# Tuning a minibinder for RNA 2',3'-cyclic phosphodiesterase

A surface that mixes polar backbone, charged loops and hydrophobic side chains poses a chemical problem: a binder must cover the greasy parts while replacing the hydrogen bonds that the polar parts made with water. The target here was RNA 2',3'-cyclic phosphodiesterase from Eubacteriales, and the binder had 68 residues.

Target sequence: MRIFIGVDLPESLKSDIFQLEQKIQEQSNKGNWKPADSFHITLRFLGEIEETEVKSIAEGLRSEIKGFKPFSLNLKGGGTFDAKGEEQSNIRVLWLGVDGDLKALNRLYFQTECVLDALCYPRDHREYTPHITLGQSIKLKGGLNTLAPYFKTLNSSFEVTAVTIFISEVVSGKRSYRPIERIEF

Starting binder: MRFYREVYLRRISLEEFRRIKREASERPDLQIKTLPSPEPGYLIVVIGDRAYHVRNGDVEEFRLVPLQ

This is the structural model for those sequences.
């Protein structure tokens, strides 16, 4: 099973993000854009693991985050990973940023990594950058800075109350993300 | 970013900044983040614990210091 651990988003927020994504698509010549039901904040991607390992991860998360207090985040800004070319118009990953109780989010990330370390999964040594991916392999019509106004249009707040294990699967030739475990705080 | 404040370090040449980016892109443990700005020609590029404010060929390097 191809899985990741993350924070799911409210449906109304996913709809708002999708409307913004569609406007940014109009400023683009090409891209692999996320469908509305796929928006999330990743904590850890795990790749291929066995179903019994998923159960162990879920039980470890349930124990580790028991009594974790709900906290608020809000959308704030955006950016890229690996923008290239003239005016930074060739983008590997385009994302929305988050703000709010970033200390709580960082603790949730750290506790998630602790569970995975105890289960002997290799640590990810990259600096954690919380974000919501909008799309990949994007070619903008203009430069990256033409997107700055769009990143100011959403600052909606939302409450984080759970950590979720998602399965990443191909359905009818398309990558789809489905919640398989929701671990409430 | 929201966990950090910027501490000014130095001004560097555009050539030196391009070298820093190239070296970082060869490191699998690093990500190069580019943040758009409303100001044309102004970008913020984040690599590890460094932020680079790139404006019209001028590059200022900052260290990202964790907030308590």
């Amino acid at each position: 099973m191809r899985i990741f651990i993350g924070v799911d988003l409210p449906e109304s927020l996913k709809s708002d993000i999708f409307q913004l994504e569609q406007k940014i698509q109009e400023q683009s010549n090409k891209g692999n854009w996320k469908p509305a039901d796929s928006f999330h904040i990743t904590l850890r991607f795990l790749g291929e693991i066995e179903e019994t390992e998923v159960k162990s991860i879920a039980e470890g998360l349930r124990s580790e985050i028991k009594g974790f207090k709900p906290f608020s985040l809000n959308l704030k800004g955006g950016g890229t990973f690996d923008a290239k070319g003239e005016e930074q118009s060739n983008i590997r990953v385009l994302w929305l940023g988050v703000d709010g109780d970033l200390k709580a989010l960082n603790r949730l990330y750290f506790q998630t990594e602790c569970v995975l370390d105890a289960l002997c999964y290799p640590r990810d040594h990259r600096e954690y950058t919380p974000h919501i991916t909008l799309g990949q392999s994007i070619k903008l019509k203009g430069g990256l800075n033409t997107l700055a106004p769009y990143f100011k249009t959403l600052n909606s707040s939302f409450e984080v109350t759970a950590v979720t294990i998602f399965i990443s699967e191909v359905v009818s030739g398309k990558r789809s993300y489905r919640p398989i475990e929701r671990i409430e705080f | 970013m929201r966990f950090y404040r910027e501490v000014y370090l130095r001004r560097i040449s555009l050539e030196e900044f391009r070298r820093i980016k190239r070296e970082a892109s060869e490191r699998p443990d690093l990500q190069i983040k580019t943040l758009p700005s409303p100001e044309p020609g102004y970008l913020i590029v984040v690599i590890g614990d460094r932020a680079y404010h790139v404006r019209n060929g001028d590059v200022e390097e900052f260290r990202l210091v964790p907030l308590q």

Nothing was measured in the lab; every structure and outcome came from computation. Each round applied substitutions to the best design so far and was compared with it.

## Round 1: F3N, S37D, E39D

In the starting binder's loops, Phe3 lay against the target's Leu102 and Asn106, the Ser37 backbone hydrogen-bonded to target Asn145, and Glu39 grazed Asn145. The result was a large predicted loss, with no reliable pose. Removing a hydrophobic ring may have contributed, but the three effects could not be separated.

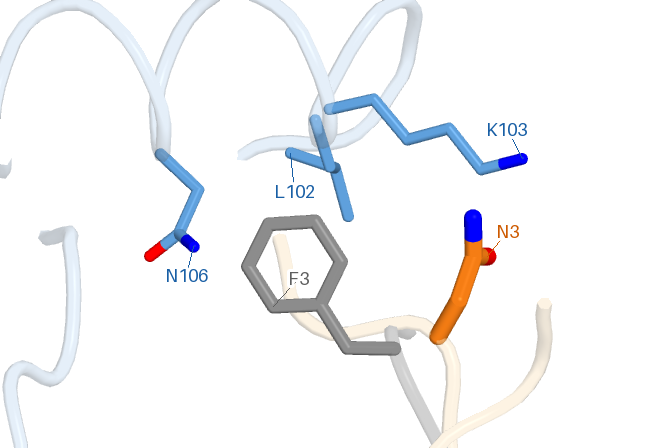
F3N overlaid on the earlier pose near Leu102, Lys103 and Asn106, with the old side chain gray, the new one orange and target residues blue. Dashes in these pictures mark polar contacts in a single prediction; the text follows the consensus of the predictions, so the two can differ.

## Round 2: Q68W

The binder's last residue, Gln68, hydrogen-bonded through its backbone to target Lys103. The substitution ranked higher and was kept. Trp68 rested against Lys103, plausibly because an indole suits lysine's long carbon chain. Polar contacts also rearranged around target Glu127 and Thr129, so the benefit may not have been local.

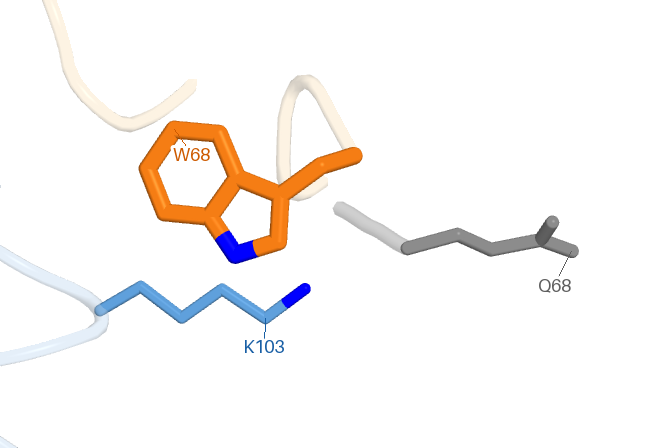
Q68W beside target Lys103.

## Round 3: F3A, L30M, L43H

Binder Phe3 touched target Leu102, loop residue Leu30 brushed target Glu127, and Leu43, in the third strand, met target Gln88. The variant scored far below the best design so far and could not be placed with confidence. Lost hydrophobic surface at positions 3 and 43 was one possible cause.

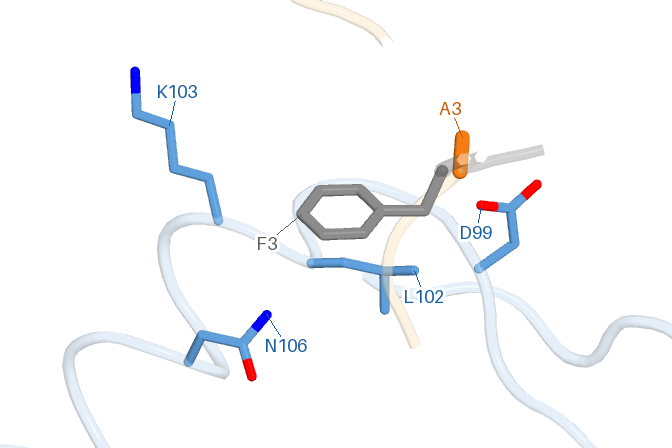
F3A overlaid on the earlier pose near target Leu102 and Asn106.

## Round 4: D29N, I32L, G48E

Binder loop residues Asp29 and Ile32 made backbone-to-backbone hydrogen bonds with target Glu127 and Asp82, respectively, while Gly48 skimmed Glu127. The substitutions were predicted to destabilize the complex greatly, and no dependable pose emerged. Glu48 might have repelled Glu127, or Leu32 might have altered the loop's shape.

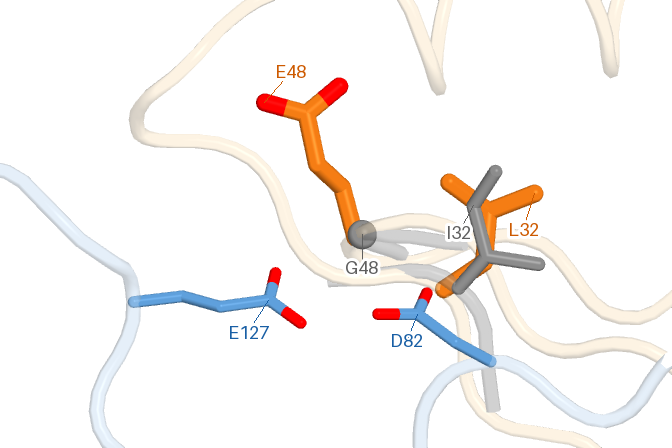
I32L and G48E overlaid on the earlier pose near target Asp82 and Glu127.

## Round 5: P36I, P38S, V46I

Pro36, in the binder's second strand, sat against target Gly78, Leu144, Ala148 and Phe151. Binder Pro38 touched Ala148, and Val46 had no lasting contact. The three gave a predicted gain and were carried forward.

Ile36 kept proline's neighbors, added target Gly79 and formed a backbone hydrogen bond with Gly78. Unlike proline, isoleucine has a backbone NH to offer a strand, which may explain the gain, though it was never tested alone. Ser38 grazed target Lys152, and Ile46 stayed clear. The pose also shifted, bringing binder Met1 onto target Asn106 and Tyr128.

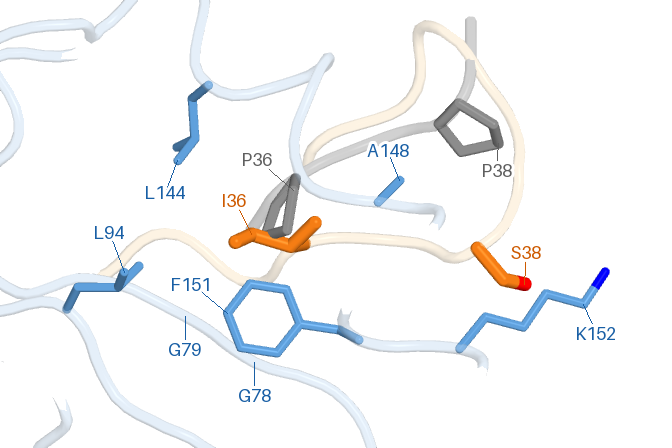
P36I and P38S with target Gly78, Leu144, Phe151 and Lys152.

## Round 6: Y4F, L30Y, L35Y

Tyr4, in the binder's first strand, leaned on and hydrogen-bonded to target Glu127. Binder Leu30 had no stable partner, and Leu35, in the second strand, touched target Trp95. The variant ranked about level and was not kept. Phe4 lost the hydrogen bond, Tyr30 brushed target Asp82, and Tyr35 still met Trp95. Either the Tyr4 hydroxyl mattered little or the other changes compensated.

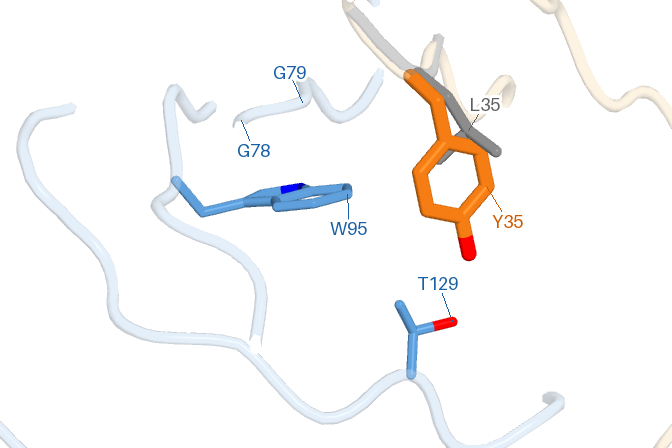
L35Y near target Gly78, Gly79 and Trp95.

## Round 7: Y4K

Here binder Tyr4, the partner of target Glu127, was changed alone. The design ranked lower. Lys4 formed a salt bridge with Glu127, but binder Met1 lost target Asn106 and Tyr128. The ring may have helped position the N-terminus in a way that a flexible lysine could not.

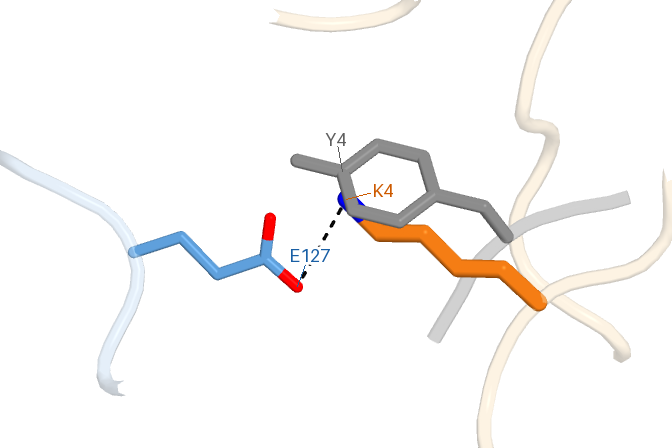
Y4K beside target Glu127.

## Round 8: G41D

Binder Gly41, in a loop, lightly touched target Asn145. The prediction was essentially unchanged, and glycine stayed. Asp41 found no lasting partner. New hydrogen bonds to target Asp82 and Asn145 perhaps offset those lost at the binder's N-terminus.

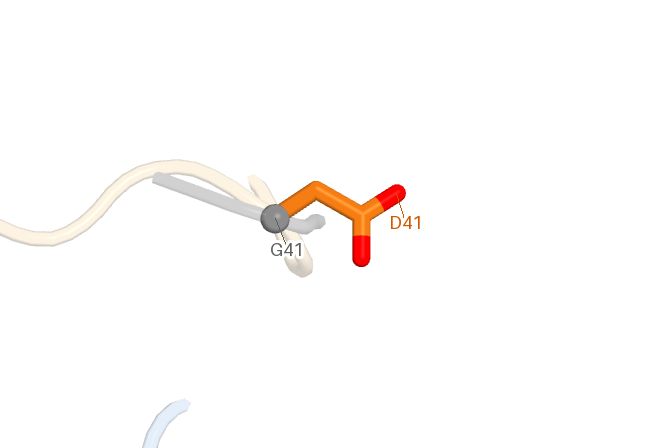
G41D, with the old binder overlaid on the new pose and no target residue close enough to draw.

## Round 9: M1L, K33L, L43T

Binder Met1 nestled among target Leu102, Asn106, Tyr128 and Pro130. Lys33, in the second strand, lay along target Phe81, Trp95 and Thr129 and hydrogen-bonded to the last, while Leu43 met target Asn145. The variant scored below the best design so far. Leu1 made only glancing contacts, Leu33 kept the aromatics but lost Thr129, and Thr43 disengaged. Each shorter side chain may have given up useful reach.

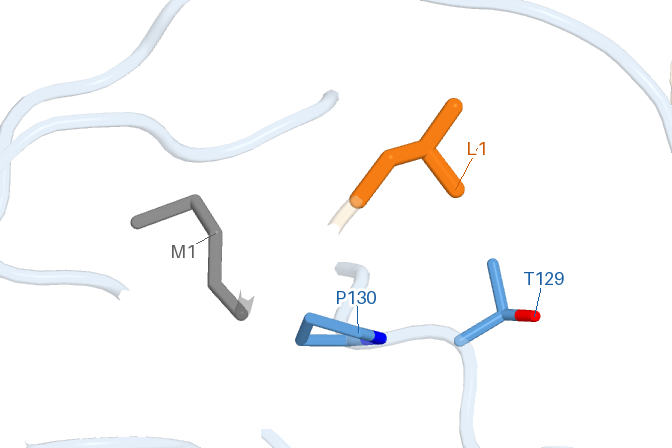
M1L near target Thr129 and Pro130, with the old binder overlaid on the new pose.

## Round 10: Q31F, I32K, L43V

Binder loop residue Gln31 rested on target Phe81, the Ile32 backbone bonded to target Asp82, and Leu43 touched target Asn145. A large predicted loss followed. Val43 kept its contact, but Phe31 left Phe81 and Lys32 lost the Asp82 hydrogen bonds, suggesting that the loop no longer lined up with the target.

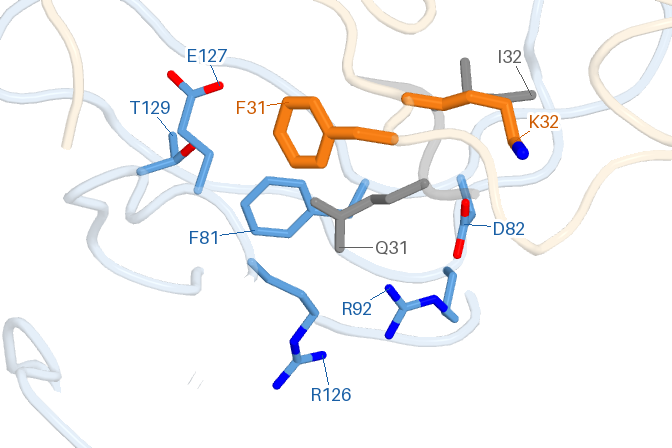
I32K and Q31F with target Phe81, Asp82, Glu127 and Thr129.

## Round 11: I32V

This substitution trimmed one carbon from binder Ile32, whose backbone made two hydrogen bonds with target Asp82. It was predicted to destabilize the complex. Val32 kept the backbone-to-backbone bond and touched Asp82, but lost the other bond. The full isoleucine shape may help set the backbone's position.

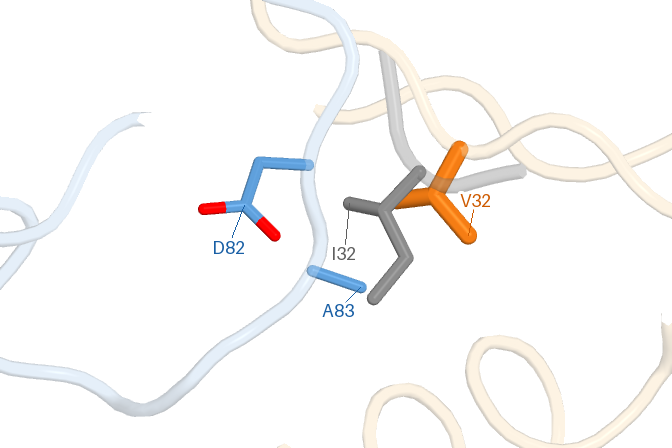
I32V beside target Asp82 and Ala83.

## Round 12: R2H, I32H, T34I

The binder's Arg2 backbone bonded to target Glu127, and Ile32 to target Asp82. Thr34, in the second strand, paired with the target's Thr80 backbone, hydrogen-bonded to Gln88 and touched Leu144. The variant ranked lower. His2 moved to target Pro130, His32 kept only the backbone pairing, and Ile34, lacking a hydroxyl, lost Gln88. Binder Met1 also lost contacts. New packing by Ile34 apparently did not repay these losses.

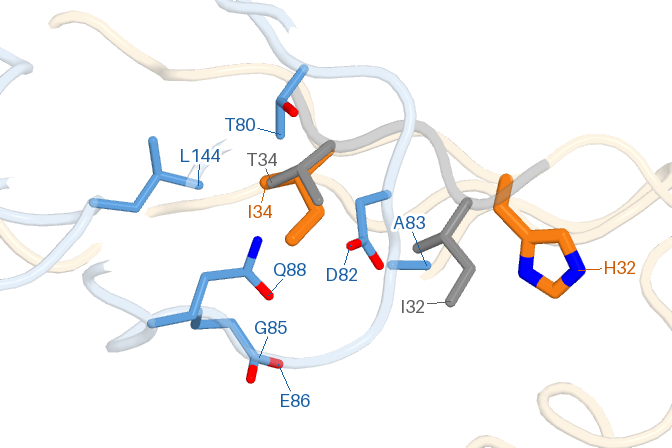
T34I and I32H with target Thr80, Asp82, Gln88 and Leu144.

## Round 13: K21L, L30V, L35E

Lys21, in the binder's first helix, grazed target Gln88. Binder Leu30 had no regular contact, and Leu35 lay on target Trp95. The variant scored above the best design so far and replaced it. Leu21 settled against Gln88, Val30 brushed target Asp82, and Glu35 only skimmed target Gly78, Gly79 and Trp95. The Leu21 packing may have helped, but with Trp95 contact reduced, the contacts did not fully explain the gain.

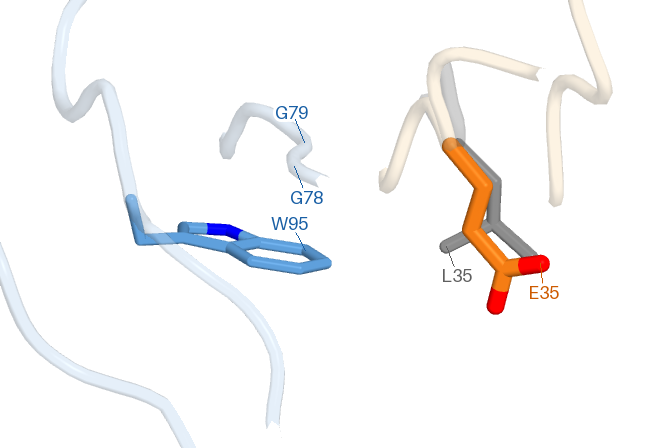
L35E near target Gly78, Gly79 and Trp95.

## Round 14: L67E

Leu67, in the binder's tail, had no persistent target contact. The substitution was predicted to be neutral and was not adopted. Glu67 also stayed off the interface, probably why its charge mattered little.

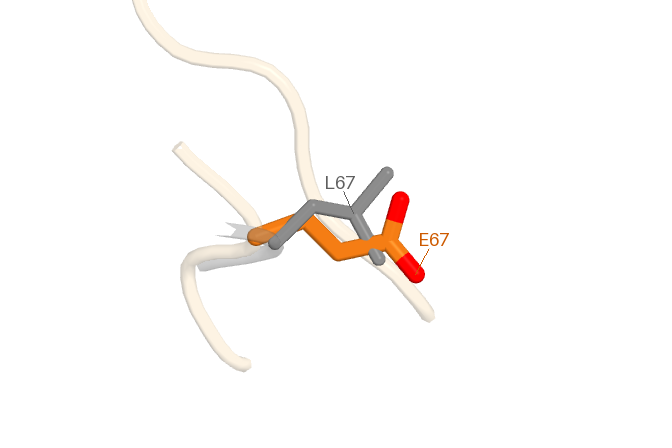
L67E, with no target residue close enough to draw.

## Round 15: F3R, I32A, T34A

Binder Phe3 touched target Leu102, Ile32 bonded to target Asp82, and Thr34 engaged target Thr80, Gln88 and Leu144. The design ranked far lower. Arg3 still reached Leu102 and both alanines kept backbone pairing, but Ala34 lost Gln88 and Leu144, and binder Leu21 left Gln88. Backbone pairing seemed insufficient without supporting side chains.

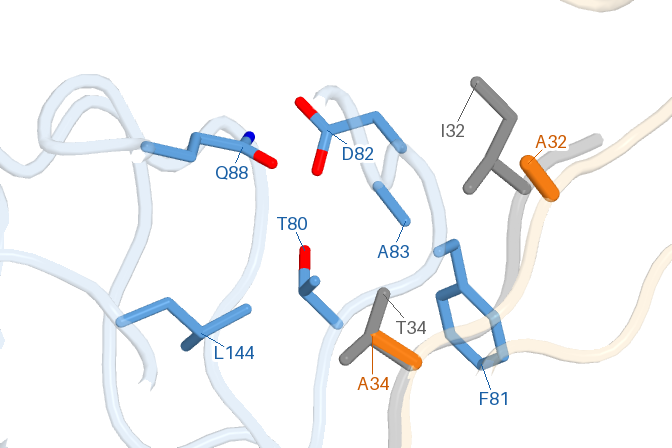
T34A and I32A with target Thr80, Asp82, Gln88 and Leu144.

## Round 16: R2Q, Q31D, K33G

The binder's Arg2 backbone bonded to target Glu127, Gln31 touched target Phe81, and Lys33 spanned target Phe81, Trp95 and Thr129. The predicted loss was large, and no trustworthy pose remained. Glycine would strip away the Lys33 contacts and could loosen the strand, although its share of the loss was unknown.

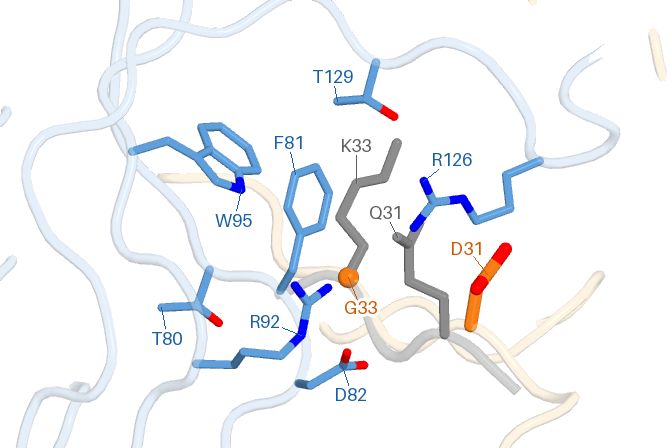
K33G and Q31D overlaid on the earlier pose near target Phe81, Trp95 and Thr129.

## Round 17: Y4R, I32K, K33Y

Binder Tyr4, Ile32 and Lys33 hydrogen-bonded to target Glu127, Asp82 and Thr129, respectively. The variant scored far below the best design so far. Arg4 and Tyr33 preserved the packing, but hydrogen bonds vanished at all three positions, and binder Met1 lost several contacts. Lys32 again sat only loosely by Asp82, so misalignment there was a plausible contributor.

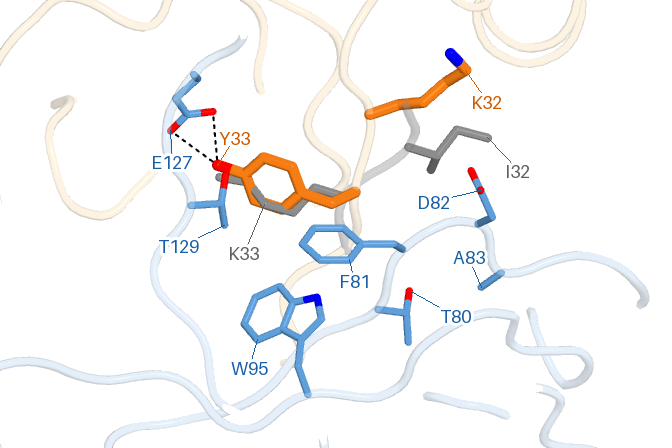
K33Y and I32K with target Phe81, Asp82, Trp95 and Thr129.

## What this target wants from a binder

The best design came from round 13 and carried K21L, L30V, L35E, P36I, P38S, V46I and Q68W. It ranked far higher than the start, with a confidently predicted interface.

Final binder: MRFYREVYLRRISLEEFRRILREASERPDVQIKTEISSEPGYLIVIIGDRAYHVRNGDVEEFRLVPLW

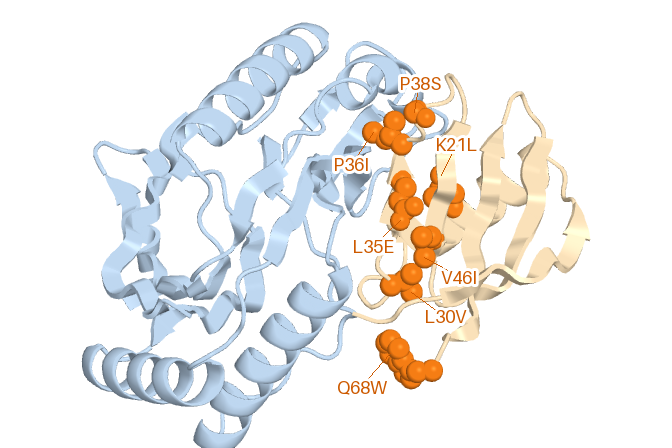
The final complex, with the target pale blue, the binder pale orange and side chains that differ from the start as orange spheres.

The predictions favored a binder segment whose backbone at positions 32, 34 and 36 paired with target Asp82, Thr80 and Gly78. Isoleucine was preferred at 32, where even valine ranked lower. Mostly from combined substitutions, they also favored a long chain with a polar tip at 33 for target Phe81, Trp95 and Thr129, threonine at 34 for target Gln88 and Leu144, and a branched hydrophobic residue at 36 for the patch around target Phe151.

At the binder's N-terminus, the models favored Met1 and Phe3 against target Leu102, and a ring at position 4 beside target Glu127. Binder Leu21, Gln31 and Leu43 added packing. Trp68 helped when introduced, though it was not among the final contacts. The predictions argued against replacing Ile32, shrinking the side chains at 33 and 34, or trading Tyr4 for a positive charge, even one that formed a salt bridge.